# Redesigning a minibinder against a RidA family protein

The target, a RidA family protein from Pseudomonadota: MVRSIYAKGAAKHLNPVPNAAVHRGVLVTSGVLGKDPATGDYAPETAEQIRLAFEQLPAILAEGGAELQDVVKVDLYFADRQDRAMANVHWERLWPDPMQRPARQAHQVDLPGACRFQLVAMAVLG

The starting design, a 65-residue minibinder: SSEEEYRRLMEDLEALVAVRKSGESNANTEAERERYIERLRDWPRKNPDYSPEQLERYLRAIRRV

Predicted complex (target, then binder):
């Protein structure tokens, strides 16, 4: 049976969507948002939204029993893909060893309202 | 804390500088970068009780932007 993950350190979704789901050692996050987890508001600046999304990811992983080293893929979703280099400082902080980095793909998509960025991560647990 | 705020400002500015270095900056990213630069220029006035370490980090940051 799939297990839904709700992390105290991550912003809640408006729709009935958990922060992540896990089944048989596979954990996949929902969209990890550039929202302040305390207020539920999108941060006003794009760089801030990107930082907040990456800051929330470890808490979501931990609640699901995963670590950063378990992540195999991260999808990055931008309102404007010209923003994609903004992810690099956070990416290198979370995965400083270039030989231990997940796969990464950047996408440009229509995002709702004030949302400039979200990420989705997939982890494989031992 | 004021040290945590400074770290966030610098991390966000570093991300924006990375966009400029990538060659993908545009009017929106440059405007965002300028807003961060203005916040950093004003930061010492709002935080006058710097530790020597905080002041040194501030001076290095201003020279890089």
């Amino acid at each position: 049976m799939v297990r839904s993950i709700y992390a105290k350190g991550a912003a809640k979704h408006l729709n009935p969507v958990p922060n992540a789901a896990v089944h048989r050692g596979v954990l996949v996050t929902s969209g990890v948002l550039g929202k302040d987890p305390a207020t539920g508001d999108y941060a006003p600046e794009t760089a801030e939204q990107i930082r907040l999304a990456f800051e929330q990811l470890p808490a979501i992983l931990a609640e699901g029993g995963a670590e950063l080293q378990d992540v195999v893929k991260v999808d990055l979703y931008f309102a404007d893909r010209q923003d994609r280099a903004m992810a690099n400082v956070h990416w290198e902080r979370l995965w400083p060893d270039p030989m231990q980095r997940p796969a990464r793909q950047a996408h440009q998509v229509d995002l709702p309202g004030a949302c400039r960025f979200q990420l989705v991560a997939m982890a494989v647990l031992g | 804390s004021s040290e945590e705020e400074y770290r966030r400002l610098m991390e966000d500015l570093e991300a924006l500088v990375a966009v400029r270095k990538s060659g993908e900056s545009n009017a929106n990213t440059e405007a965002e970068r300028e807003r961060y630069i203005e916040r950093l220029r004003d930061w010492p006035r709002k935080n006058p009780d710097y530790s020597p370490e905080q002041l040194e980090r501030y001076l290095r940051a201003i020279r890089r932007v």

The site centred on two helical stretches of the target. One presented T46, A47, R51 and E55, with E45 in the loop just before it. The other ran from R81 to R93 and offered the nonpolar A85, M86 and V89, with loop residues D80 and R116 nearby. The binder laid its first helix across both stretches, while the following loop reached toward target Q82 and its second helix approached target E45.

Every structure and binding effect here was computed, and none was measured. Each round made replacements in the incumbent, the best design up to that point.

## Round 1: R64K

Predicted binding was unchanged by R64K, and the starting design remained the incumbent. Position 64, in the binder's third helix, made no lasting target contact as either arginine or lysine, and the swap preserved its charge.

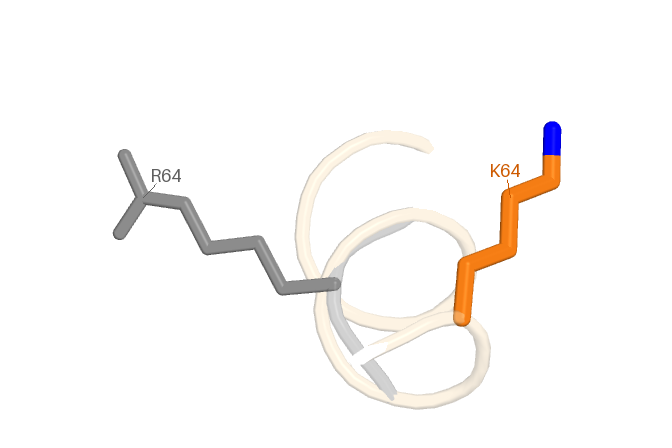
R64K, with the old binder laid onto the new pose and no target residue near enough to draw; close-ups show the old side chain in gray, the new in orange and target residues in blue. Throughout, dashed lines are the polar contacts of just the one model drawn; some don't hold up in repeat predictions, and the text doesn't count them.

## Round 2: E32V+R35G

E32V+R35G scored far below the incumbent in the model and was dropped. In the binder's second helix, E32 had hydrogen-bonded to the backbone of target T46 and A47, and R35 had formed a salt bridge with target E45. Neither new residue could supply those side-chain interactions, and glycine also tends to weaken helices. No reliable pose emerged, and the blame could not be divided.

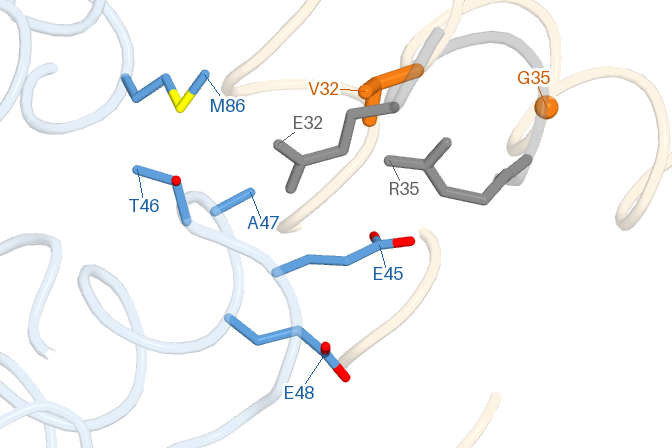
E32V+R35G with target E45, T46, A47, E48 and M86.

## Round 3: R8E

R8E made the design much less likely to bind, by the model. Binder R8, in the first helix, had rested against target R51 despite their shared positive charge. Glutamate might have seemed a natural partner, yet the variant could not be placed with confidence. The contacts did not explain this, though added negative charge beside the binder's own E11 and D12 may have been unfavorable.

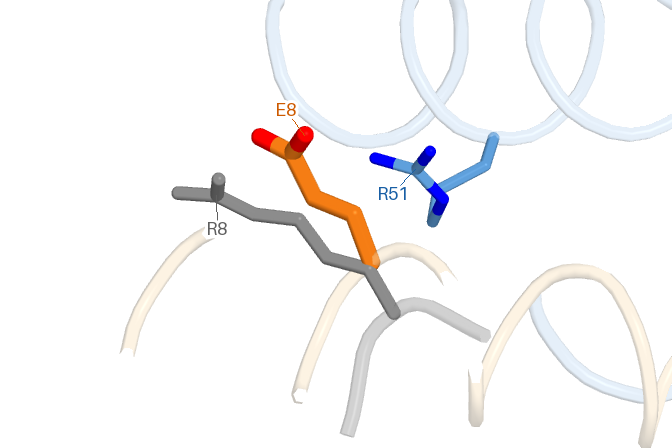
R8E laid onto the earlier design's pose, with target R51.

## Round 4: D12I+E14D

The predicted effect of D12I+E14D was strongly negative. In the first helix, binder D12 had touched target A47 and formed a salt bridge with R51, while binder E14 lay against target V89. Isoleucine removed a charge and aspartate shortened a side chain. Either could have contributed to the lack of a trustworthy pose.

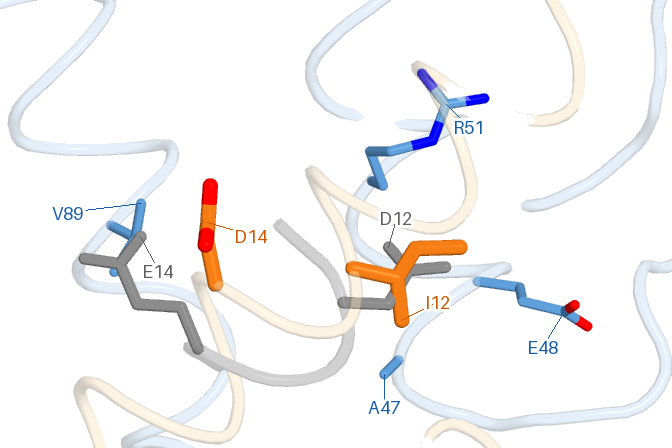
D12I+E14D with target A47, E48, R51 and V89.

## Round 5: T29S

T29S was predicted to stabilize the complex and became the incumbent. Threonine in the binder's second helix had pressed against target M86, whereas serine only grazed M86 and D83. Binder V19 gained contact with target D83, and binder N26 gained a hydrogen bond to D83 while losing one to Q82. Removing a methyl group may have let the surrounding residues settle more comfortably.

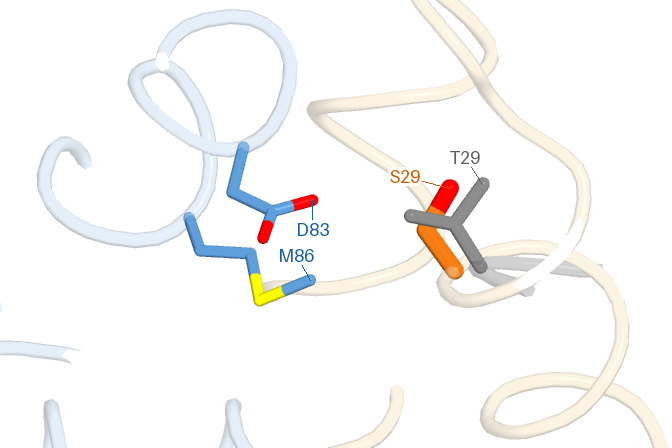
T29S with target D83 and M86.

## Round 6: S22A+N28R

Predicted binding improved with S22A+N28R, and both replacements joined S29 in the incumbent. Binder position 22, in the first helix, just brushed target A85 before and after. In the second helix, N28 had hardly reached target T46 and R116, but arginine lay against D80 and R116 and formed salt bridges with D80 and D83.

Binder E24 gained a backbone hydrogen bond to target Q82, binder N26 traded its bond to D83 for bonds to D80 and Q82, and binder E32 lost a bond to T46. Arginine suited the acidic patch, even with R116 close by, but neither replacement was tested alone.

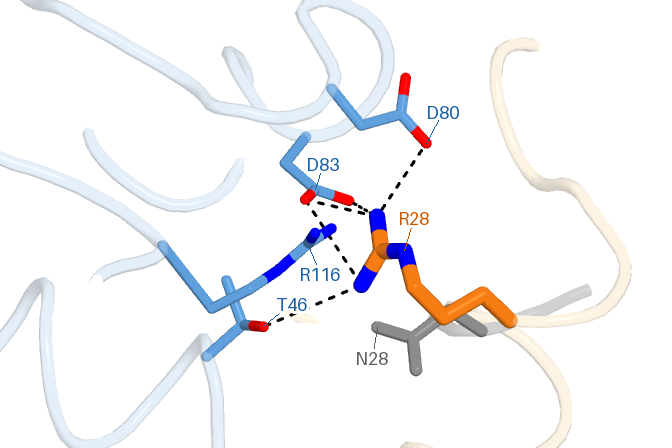
N28R with target T46, D80, D83 and R116.

## Round 7: E32Y

E32Y was predicted to destabilize the complex severely and was discarded. Binder E32 had still been hydrogen-bonding to the backbone of target T46 and A47, and tyrosine left no dependable pose. Exposed backbone amides at the start of a helix welcome a carboxylate, which may have outweighed repulsion from target E45. The valine of round 2 also lacked that group.

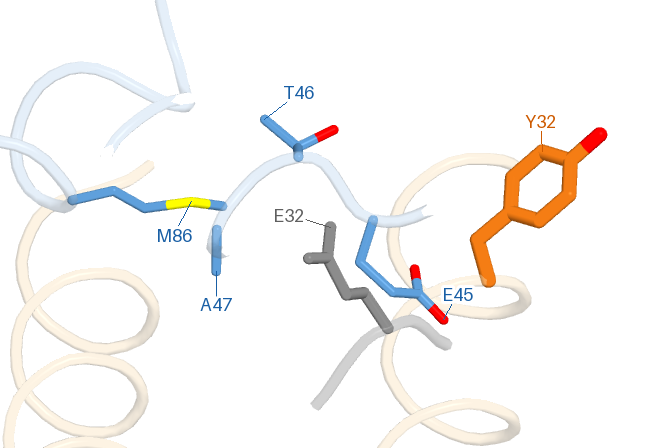
E32Y laid onto the earlier design's pose, with target E45, T46, A47 and M86.

## Round 8: A27P

With A27P, predicted binding was greatly reduced. Neither residue kept contact with the target from this position early in the binder's second helix, but the interface shifted. Binder R7 and R8 gained salt bridges to target E55, and binder S29 a hydrogen bond to D80. Meanwhile, binder L16 lost its packing with target A47 and M86, and binder E11 with V89. Proline's rigid backbone may have repositioned the helices at the expense of nonpolar contact.

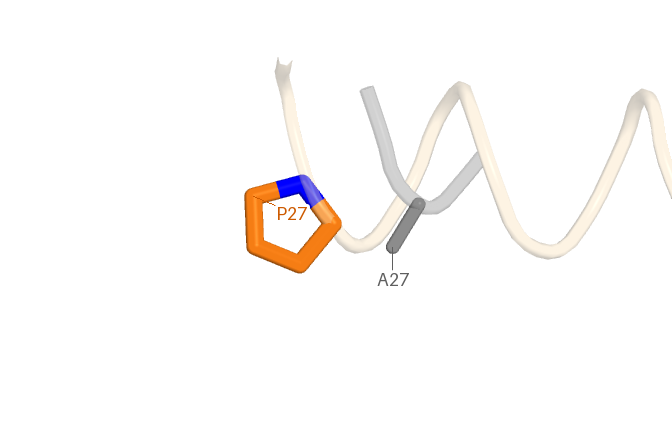
A27P, with no target residue near enough to draw.

## Round 9: L16M

The model scored L16M below the incumbent. Leucine in the binder's first helix had touched both target A47 and M86, while methionine kept only A47. Binder N26 also lost its packing with target Q82. The branched leucine probably filled the space between the target's helices better.

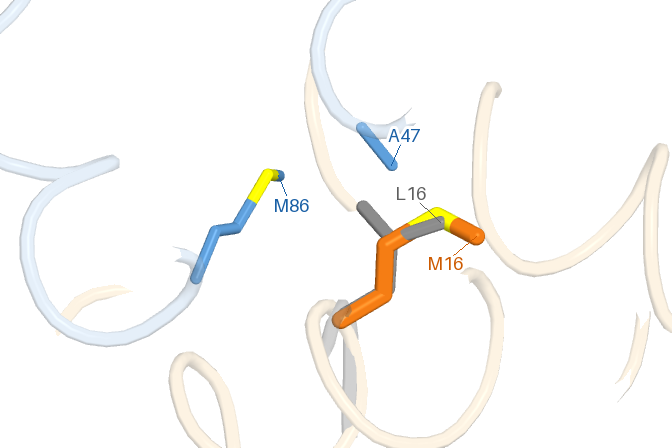
L16M with target A47 and M86.

## Round 10: E24D

The predicted effect of E24D was neutral, so the incumbent stood. In the binder's loop, aspartate kept the salt bridge to target R84 as well as the packing and backbone hydrogen bond with Q82, although binder N26 lost its packing there. Either length of acidic side chain appeared to serve.

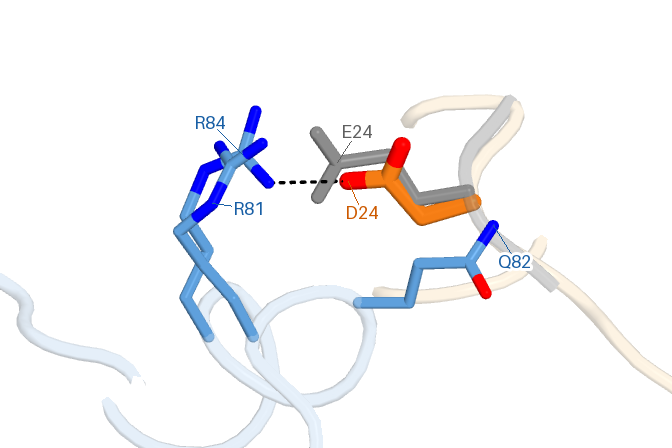
E24D with target R81, Q82 and R84.

## Round 11: V19Y

By the model, the V19Y variant was far less likely to bind. Valine in the binder's first helix had nestled against target D83, A85 and M86. Tyrosine yielded no credible pose, plausibly because its ring was too large for that space.

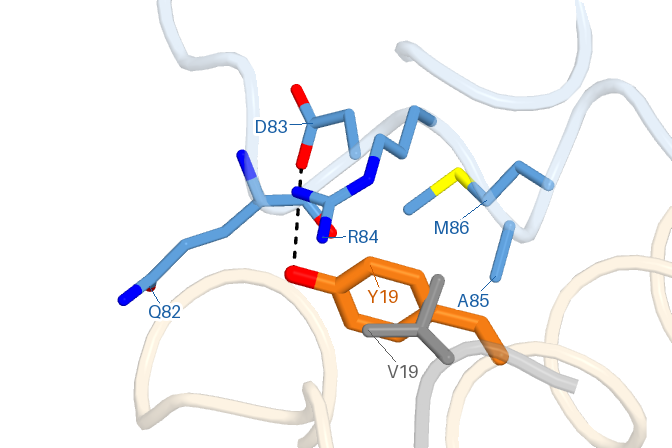
V19Y with target Q82, D83, R84, A85 and M86.

## Round 12: D12A

D12A sharply reduced predicted binding and was not kept. Alanine removed the carboxylate that had paired with target R51, and the model found no convincing pose. Unlike round 4, this isolated binder position 12, and both results were consistent with a need for that salt bridge.

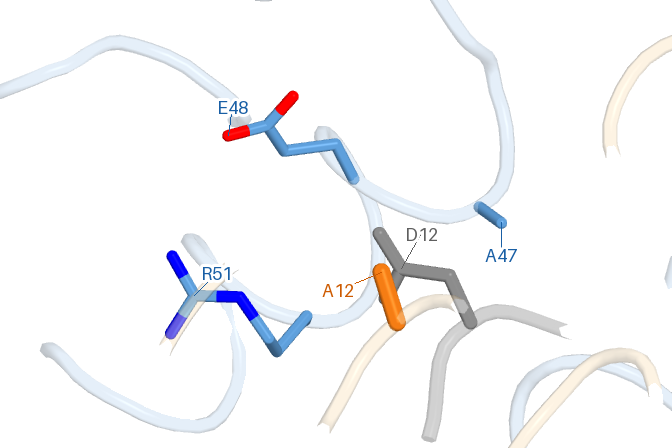
D12A with target A47, E48 and R51.

## Round 13: S25I

S25I had a negative predicted effect. Both serine and isoleucine only skimmed target Q82 from the binder's loop. However, binder E24 lost its backbone hydrogen bond to Q82, N26 its bond to target D80, and V19 its packing with target A85. A bulky, branched residue may have changed the loop's shape.

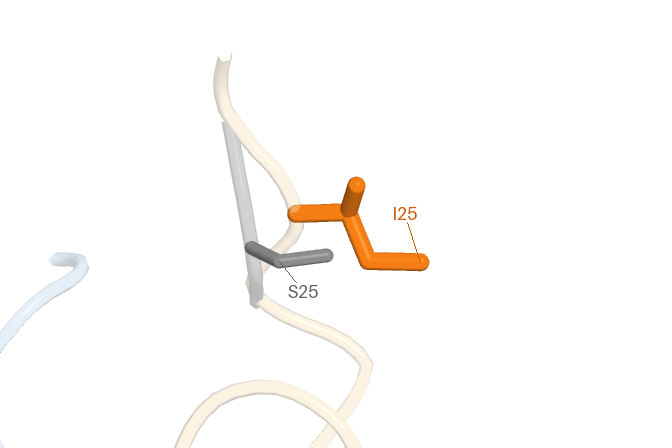
S25I, with no target residue near enough to draw.

## Round 14: R39Q

R39Q scored far below the incumbent in the prediction. Binder R39, in the second helix, had made only marginal contact with target E45, yet glutamine left the pose uncertain. So slight a contact did not explain so large a loss.

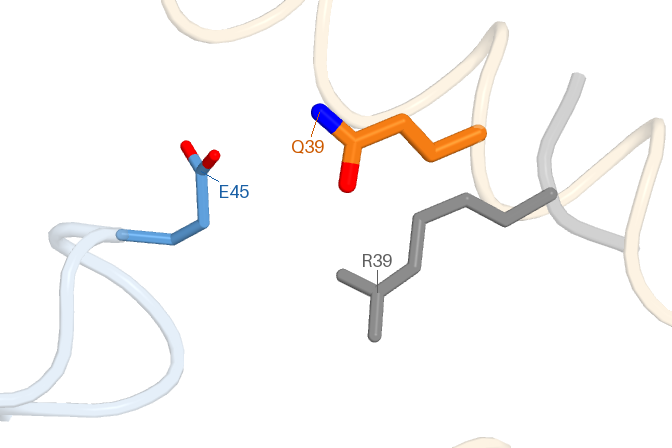
R39Q with target E45.

## Round 15: R39L

The model predicted that R39L would strongly destabilize the complex, and the incumbent stayed. Leucine, like glutamine, gave no reliable pose. Both removed a positive charge near target E45, so binder R39 may have provided longer-range attraction or supported the binder's own fold.

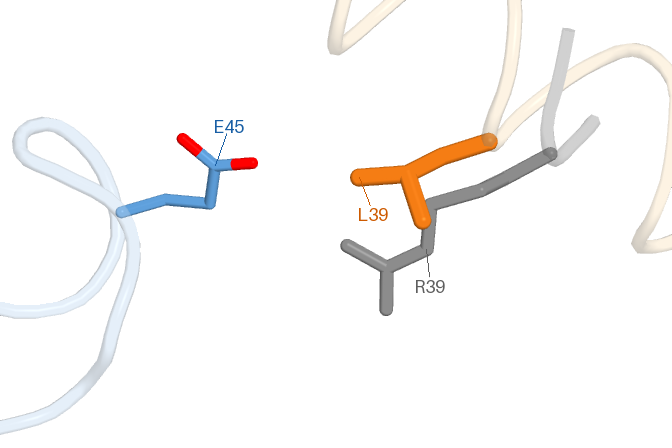
R39L laid onto the earlier design's pose, with target E45.

## Round 16: R33F+W43F

R33F+W43F left predicted binding about the same and was not carried forward. Neither position in the binder's second helix held a target contact before or after, which probably explained the tolerance. Elsewhere, binder N26 lost its packing with target Q82.

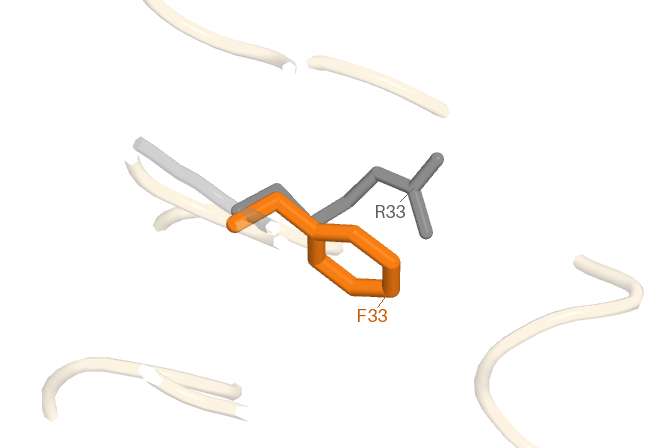
R33F, with no target residue near enough to draw.

## Round 17: N26T

The model scored N26T about level with the incumbent, which was retained. Threonine in the binder's loop still lay against target Q82 but lost asparagine's hydrogen bonds to D80 and Q82. Binder R28 also lost its packing with D80 and its salt bridges to D80 and D83. These polar contacts therefore seemed dispensable, a reason for caution about crediting them with the gain in round 6.

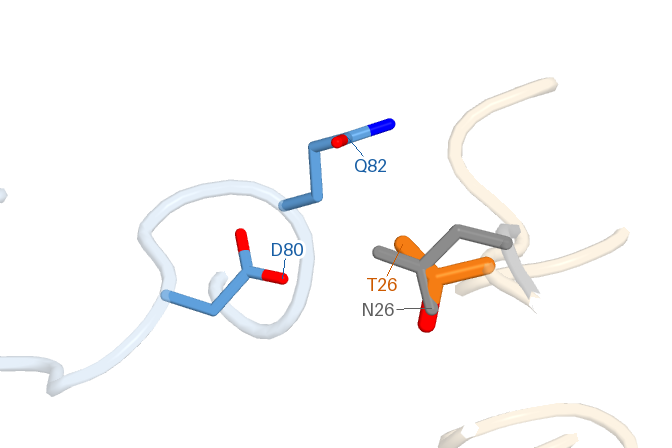
N26T with target D80 and Q82.

## Round 18: R28W

R28W made binding far less likely, by the model, and was set aside. Binder R28 had fitted among target D80, D83 and R116, but tryptophan produced no secure pose. Since asparagine had been tolerated here and the salt bridges had seemed dispensable, a bulky ring in a charged site was a likelier cause than lost charge alone.

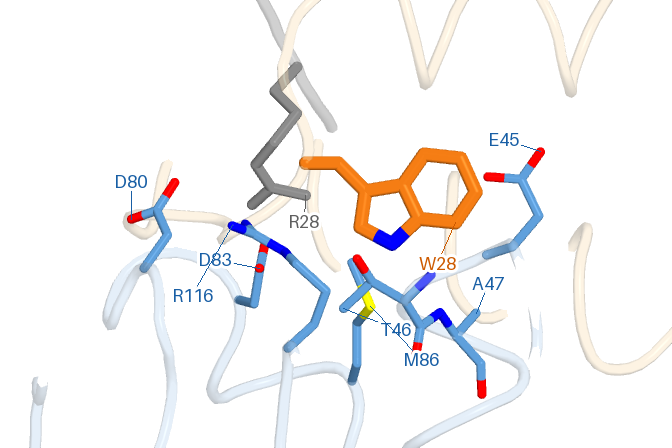
R28W laid onto the earlier design's pose, with target E45, T46, A47, D80, D83, M86 and R116.

## The resulting design

The best design was the incumbent from round 6, carrying S22A+N28R+T29S: SSEEEYRRLMEDLEALVAVRKAGESNARSEAERERYIERLRDWPRKNPDYSPEQLERYLRAIRRV

It was predicted to bind far better than the starting design, with a confidently modelled interface.

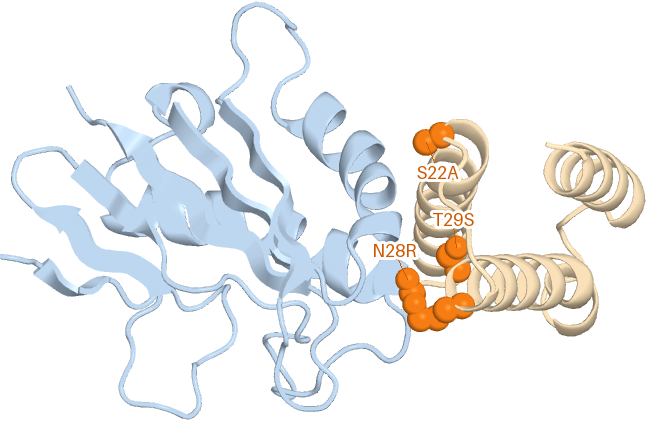
The whole final complex, with the target in pale blue, the binder in pale orange and side chains that differ from the start as orange spheres.

## What this target wants from a binder

The predictions favored compact nonpolar side chains on the binder's first helix: leucine at 16 against target A47 and M86, and valine at 19 against A85 and M86. Around them, they favored aspartate at binder position 12 facing target R51, glutamate at 32 facing the backbone of T46 and A47, and arginine at 8 and 39. Binder R35 paired with target E45 but was never replaced alone.

Near target D80 and D83, the model preferred serine to threonine at binder position 29, and arginine at 28 together with alanine at 22. Either acid served at binder position 24, and either asparagine or threonine at 26.

The predictions argued against large aromatic rings at binder positions 19, 28 and 32, isoleucine at 25, proline at 27, and removing or reversing the charges at 8, 12, 32 and 39.